The target is a histidine kinase from Bacillaceae, possibly just one domain of the protein.

Target sequence: MVGKEELIEAYREQLKIVLESKVEEFQMLGYERVTTEDVWKCLKTRKWKKVASDVRLYELVNDVLTLTANDYMTFLTMKAYQAPLWSFEEYENK

Starting binder, an 88-residue minibinder: PSEKKVKRIEKILEKIIKKVKSEEIKELLRELKKAVKKGDKEAQEKIFKALIEKVEDEEDAAYVAAAIAMFDKEKGKEFIKELPKKSQ

Structure prediction before any mutation:
């Protein structure tokens, strides 16, 4: 097992400014408490669980740029409840 | 946008420009910043096309995409999509 998480972490410094730009985007949409750490964790959870060993920087940048506010809000919701969404029906019945 | 938002965007853009290696690309990004501040949409489009045509370094392309996205998210995504097509 090559260190895939180590590979992504090695890109973190190069991605730092791109993450900051995404944070600014979310903050301008009204999500003022978002941090670069939050965006980073969201990406690792939602997009980067399976990353090819030959991944290129611009592919990771694209993943950051295409991350939506809805993706982020869903991530926050899951994190706040400390559980994956079991089903959409369970949330609707509340 | 509010003065606070403009200052935050300019700060991030300057950091992005500093990371770009190509001086020609840096100058285009500075011109893009000026065009955005003036609200000059025609200049913005011309600079966008020039960036697609002239960027050659993969790292520079990534930073250009981030810079464009600060002003217009859809244009940033369009820039990334156009990169594979510019083989000449």
């Amino acid at each position: 097992m090559v260190g895939k998480e180590e590979l992504i972490e090695a890109y973190r410094e190069q991605l730092k400014i791109v993450l900051e730009s995404k944070v600014e985007e979310f903050q301008m949409l009204g999500y003022e408490r978002v941090t670069t750490e939050d965006v980073w964790k969201c990406l690792k959870t939602r997009k980067w669980k399976k990353v090819a060993s030959d991944v290129r920087l611009y592919e990771l940048v694209n993943d950051v740029l295409t991350l939506t506010a809805n993706d982020y809000m869903t991530f926050l919701t899951m994190k706040a409840y400390q559980a994956p969404l079991w089903s959409f029906e369970e949330y609707e019945n509340k | 946008p509010s003065e606070k938002k403009v200052k935050r965007i300019e700060k991030i853009l300057e950091k992005i420009i500093k990371k770009v290696k190509s001086e020609e690309i840096k100058e285009l990004l500075r011109e893009l910043k000026k065009a955005v501040k003036k609200g000059d949409k025609e200049a913005q489009e011309k600079i966008f096309k020039a960036l697609i045509e002239k960027v050659e370094d993969e790292e520079d392309a990534a930073y250009v995409a981030a810079a464009i996205a600060m002003f217009d998210k859809e244009k940033g995504k369009e820039f990334i999509k156009e990169l594979p097509k510019k083989s000449q």

The site is mostly helical. Target I17, V18, M28, L57, Y58, V61 and L65 offer nonpolar surface, alongside polar Q14, S21 and N62, acidic E20, E24 and E25, and the basic loop residue R56. All structures and binding effects here are computed, not measured, and may be mistaken. Each variant makes one swap in the best design so far and is compared with it.

Is the P84K variant predicted to lose affinity for the target?

Prediction: No, it gains affinity. Proline at this spot in binder helix 5 has no lasting contact with the target, whereas lysine lies against target Y58. Its long carbon chain can cover an aromatic ring, and removing proline may also steady the helix. P84K is carried forward.

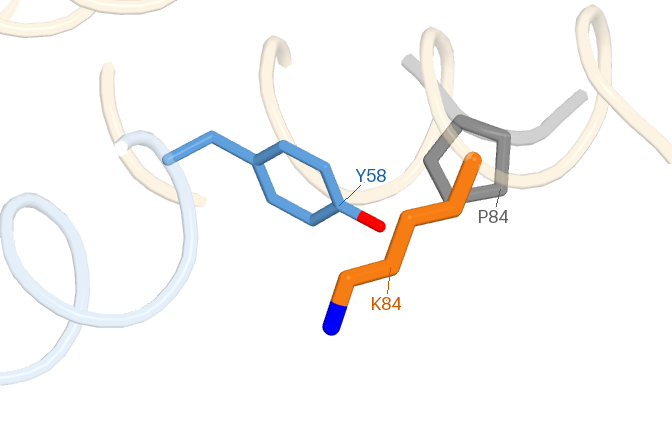
P84K near target Y58, with the old side chain in gray, the new one in orange and the target residue in blue. These views use one predicted model apiece and draw its polar contacts as dashes; the description keeps to bonds found in a majority of the models.

Pick the word for the A66F variant's modelled binding: stronger or weaker?

Prediction: Stronger. Alanine in binder helix 4 reaches only target V18, while phenylalanine spreads across I17, V18, S21 and L65. The ring probably fills a largely nonpolar hollow. Elsewhere, binder L83 meets target Y58, although some contacts go, including the salt bridge from binder K73 to target E25. A66F is kept with P84K.

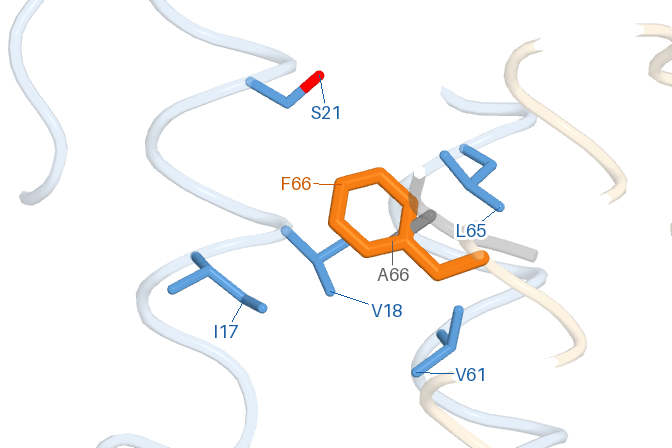
A66F with target I17, V18, S21, V61 and L65.

Say whether F71V raises predicted binding.

Prediction: It does, by a large margin. Neither residue at this helix 4 position keeps contact with the target, so direct contacts do not explain the gain. The smaller side chain may let the binder's helices settle differently. Among mixed changes elsewhere, binder K15 gains target I17 and a salt bridge to E20, and binder Y63 gains target L57. F71V joins the earlier swaps.

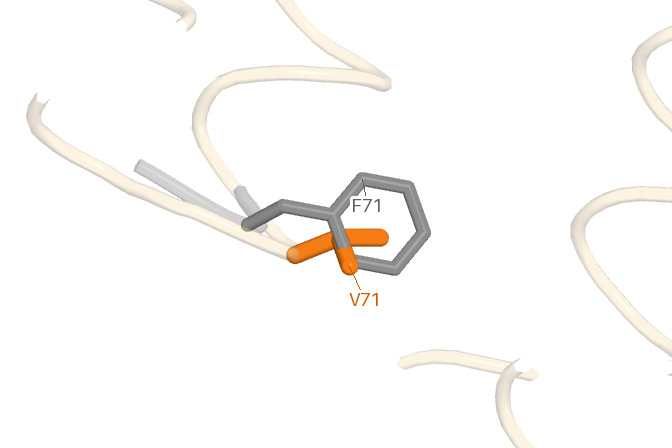
F71V, with no target residue near enough to be drawn.

Is E59N expected to impair binding to the target?

Prediction: No, binding is left about intact. Binder E59, in helix 4, hydrogen-bonds to target Q14 and rests against L57. The shorter, neutral asparagine keeps the L57 contact but gives up the hydrogen bond, suggesting that neither that bond nor the charge is essential. The best design so far keeps E59.

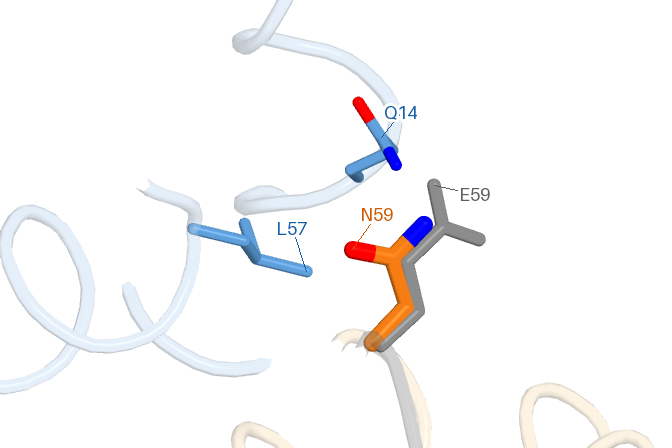
E59N with target Q14 and L57.

Does the R8I variant lose computed affinity for the target?

Prediction: Yes, affinity is lost. From binder helix 1, arginine forms a salt bridge with target E24, hydrogen-bonds to the backbone of S21 and leans on M28. Isoleucine retains only M28. A short nonpolar side chain apparently cannot replace a long, positive one at this acidic patch, so R8 stays.

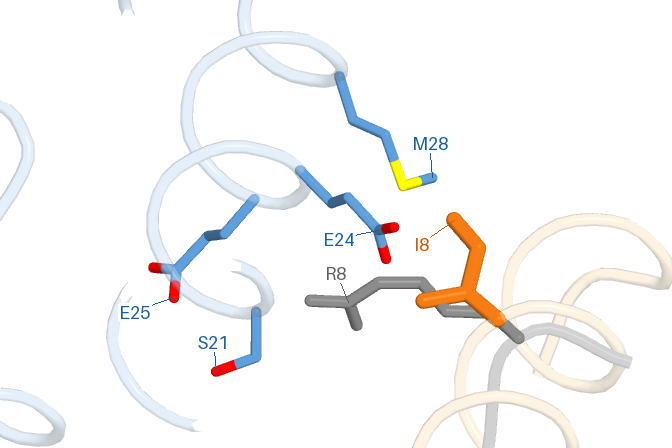
R8I with target S21, E24, E25 and M28.

Is the A69G variant's predicted binding stronger or weaker?

Prediction: Weaker. Alanine in binder helix 4 just grazes target L65, and glycine has no stable contact at all. So light a touch may not account for the whole loss. Glycine also makes helices more flexible, which could loosen the segment carrying binder F66. The swap is dropped.

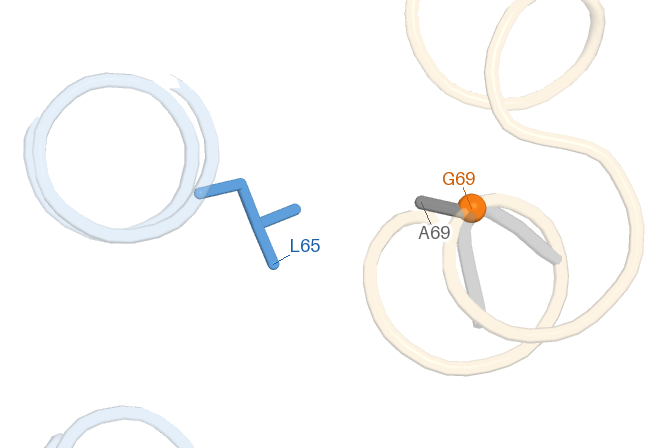
A69G with target L65.

Say whether F66S raises modelled binding.

Prediction: It doesn't; it lowers it sharply. Where the helix 4 ring covered target I17, V18, S21 and L65, serine only brushes V18 and V61. Nearby, binder Y63 loses both target I17 and its hydrogen bond to the Q14 backbone. A small polar group probably leaves the nonpolar hollow unfilled. F66 is retained.

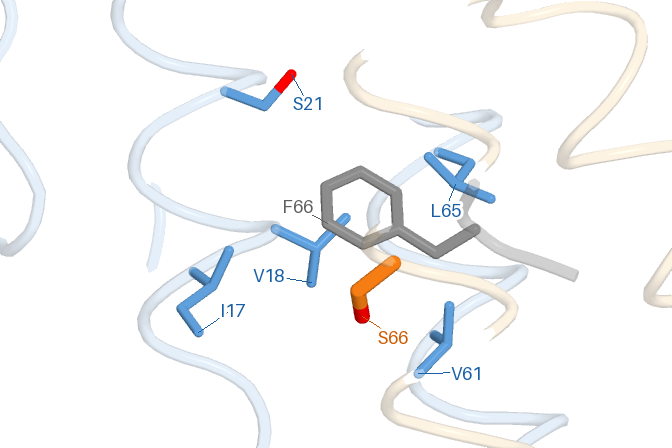
F66S with target I17, V18, S21, V61 and L65.

Does A62D impair this binder's predicted binding?

Prediction: Yes, binding is severely impaired. Alanine in binder helix 4 sits against target L57 and Y58. The variant cannot be placed reliably on the target, so its new contacts are unknown. A plausible reading is that aspartate forces extra bulk and a charge into a snug nonpolar spot, where shedding water is costly. A62 stays.

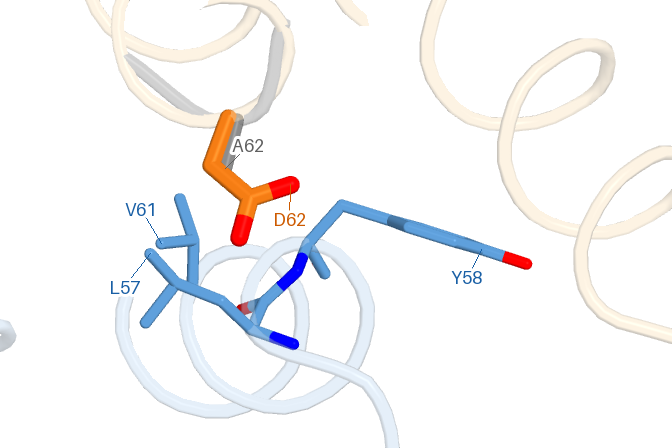
A62D laid onto the earlier design's pose, with target L57, Y58 and V61.

Is the F66Y variant expected to lose affinity for the target?

Prediction: Yes, affinity is lost. Tyrosine in helix 4 still meets target V18 and L65, adds V61 and hydrogen-bonds to S21, but it no longer covers I17. The hydroxyl may shift the ring, and the new bond may not repay the cost of burying a polar group. The best design so far keeps phenylalanine.

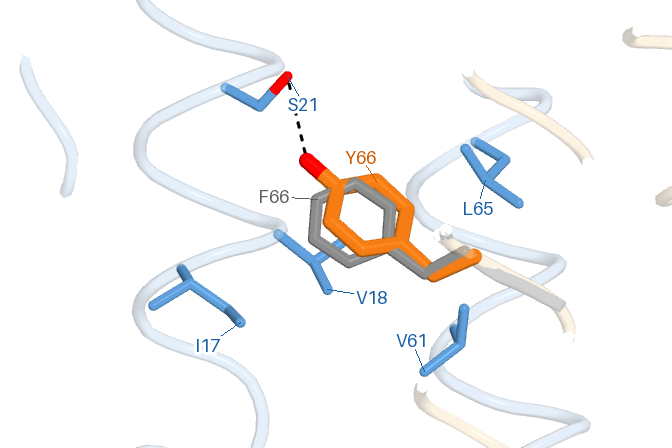
F66Y with target I17, V18, S21, V61 and L65.

Pick the word for the F66L variant's computed binding: stronger or weaker?

Prediction: Much weaker. Leucine at this helix 4 position holds on to target I17 and V18 but misses S21 and L65, and binder Y63 slips off target I17. Nonpolar character alone seems insufficient, with the ring's reach and flat shape likely mattering too. The swap is set aside.

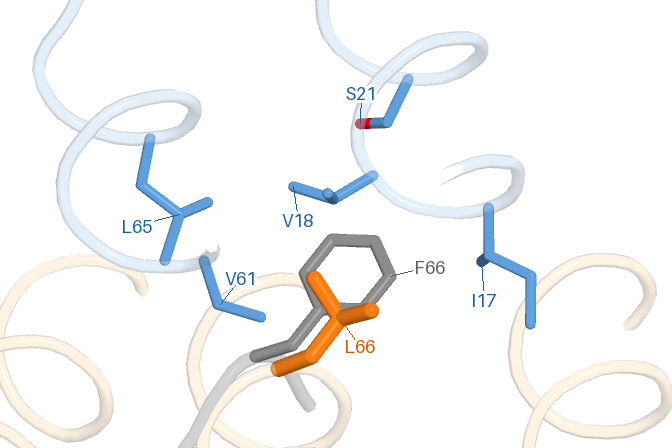
F66L with target I17, V18, S21, V61 and L65.

Say whether E59Q raises predicted binding.

Prediction: It doesn't; binding is essentially flat. Glutamine matches glutamate in length, and from binder helix 4 it keeps both the hydrogen bond to target Q14 and the contact with L57. As with asparagine, removing the negative charge appears to matter little. With no gain, E59 remains.

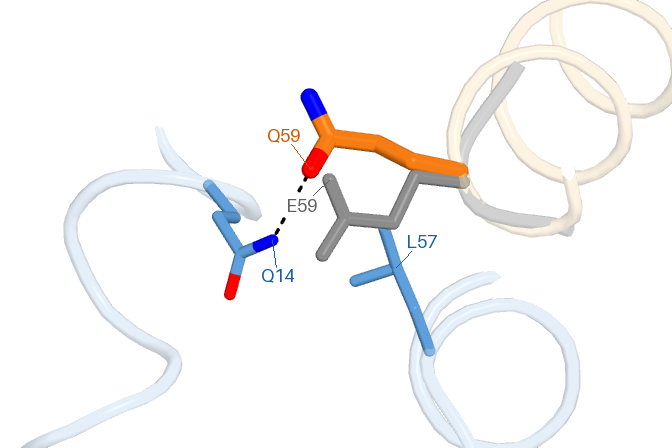
E59Q with target Q14 and L57.

Does M70Y impair modelled binding to the target?

Prediction: Yes, binding is impaired. Methionine in binder helix 4 lightly touches target S21 and L65, while tyrosine only skims S21. Binder R8 also loses its salt bridge to target E24 and its hydrogen bond to the S21 backbone. The rigid ring may crowd a space that flexible methionine fits, disturbing the arginine. M70 is kept.

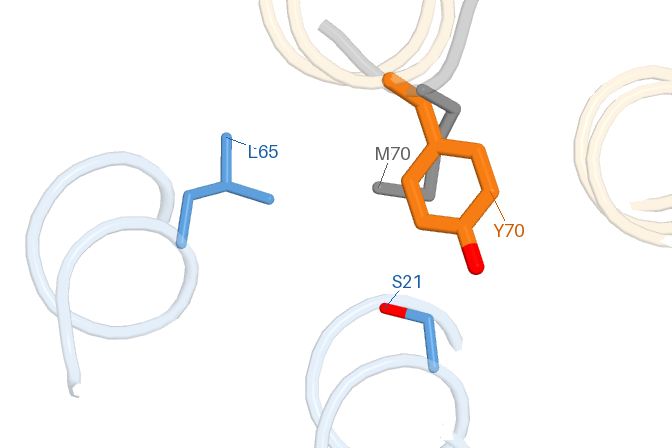
M70Y with target S21 and L65.

Does the K15Y variant lose predicted affinity for the target?

Prediction: Yes, affinity is lost. Lysine in binder helix 1 lays its carbon chain on target I17 and pairs its charge with E20. Tyrosine preserves the I17 contact but cannot form the salt bridge, the likely source of the loss. Binder Y63 also parts from target I17. K15 stays.

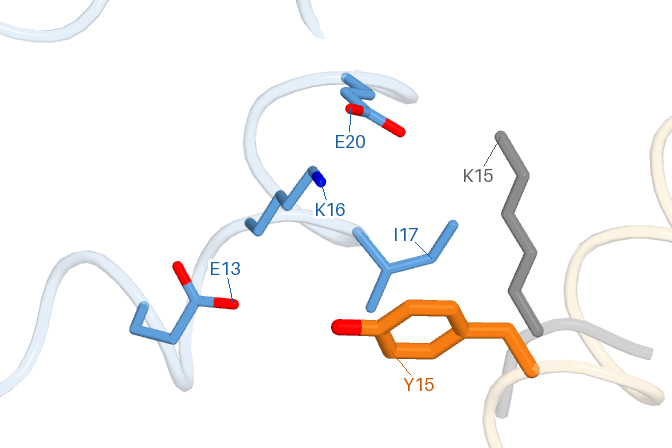
K15Y with target E13, K16, I17 and E20.

Is the F66I variant's expected binding stronger or weaker?

Prediction: Weaker. Isoleucine in helix 4 contacts target V18 and V61, giving up I17, S21 and L65. Like leucine, it seems too compact to span the surface that phenylalanine covers. The contacts do not clearly explain why it costs less than leucine does. F66 is retained.

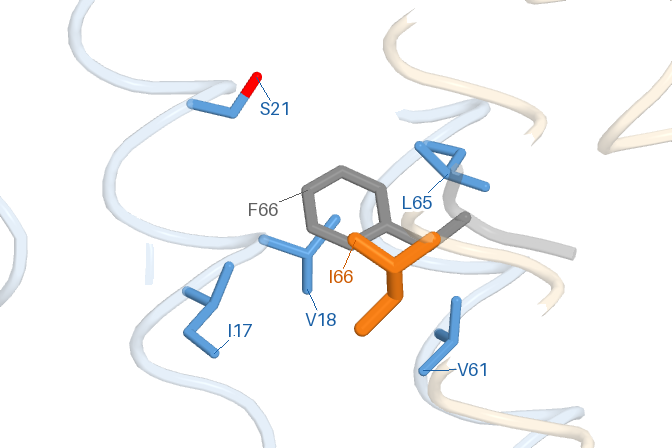
F66I with target I17, V18, S21, V61 and L65.

Say whether A69I raises computed binding.

Prediction: It doesn't; binding is about level. Isoleucine turns alanine's glancing touch on target L65 into a firmer contact from helix 4. Other contacts reshuffle: binder K19 replaces K15 on target I17, and binder Y63 leaves target L57. The gains and losses may cancel. The best design so far keeps A69.

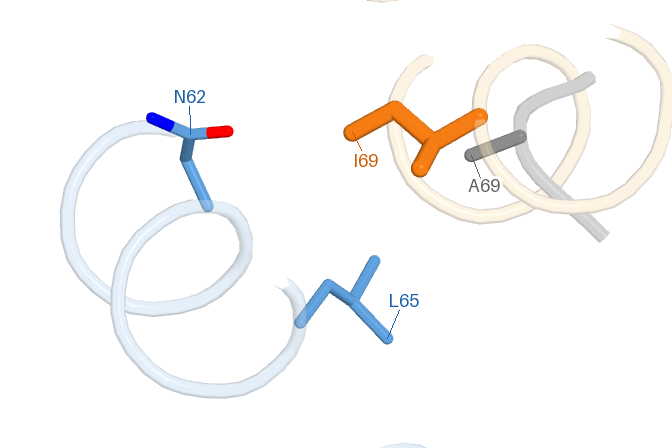
A69I with target N62 and L65.

Is I80Y predicted to impair binding to the target?

Prediction: No, binding is left about intact. Isoleucine in binder helix 5 rests on target N62. Tyrosine keeps that contact and extends to the target's Y58 and E59, while binder Y63 loses target L57. There seems to be room for a ring here, but the wider contact brings no predicted benefit, and I80 stays.

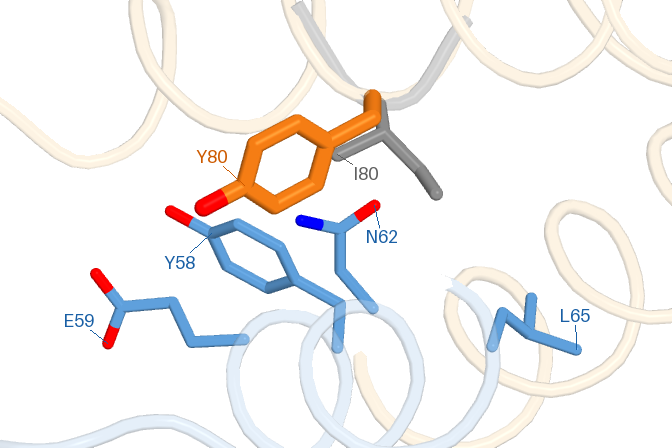
I80Y with target Y58, E59, N62 and L65.

The best design overall carries P84K, A66F and F71V. It is predicted to bind far better than the starting binder, and its interface is modelled with confidence.

Final sequence: PSEKKVKRIEKILEKIIKKVKSEEIKELLRELKKAVKKGDKEAQEKIFKALIEKVEDEEDAAYVAFAIAMVDKEKGKEFIKELKKKSQ

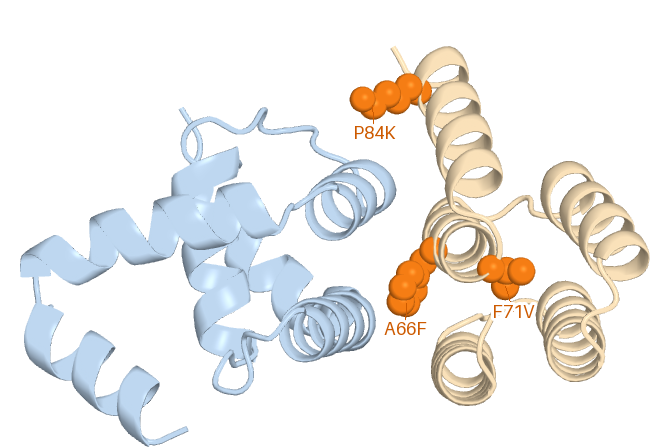
The whole final complex, with the target in pale blue, the binder in pale orange and the side chains that differ from the start as orange spheres.

For this target, the predictions favor a closely fitted nonpolar center on binder helix 4. Position 66 does best with phenylalanine across target I17, V18, S21 and L65, and position 62 suits a small alanine against target L57 and Y58. Binder Y63 adds contacts to target Q14, I17 and L57, though it is never varied. On helix 1, they favor long, positive side chains, with binder R8 paired to target E24 and binder K15 to target E20. Lysine is preferred to proline at binder position 84, beside target Y58, and valine is strongly preferred to phenylalanine at 71 despite having no steady target contact.

Binder position 59 tolerates neutral amides, 69 isoleucine and 80 tyrosine, all without predicted gain. The changes the predictions most disfavor are aspartate at 62 and serine or leucine at 66. They also argue against tyrosine or isoleucine at 66, glycine at 69, tyrosine at 70, and giving up the salt bridges at 8 and 15.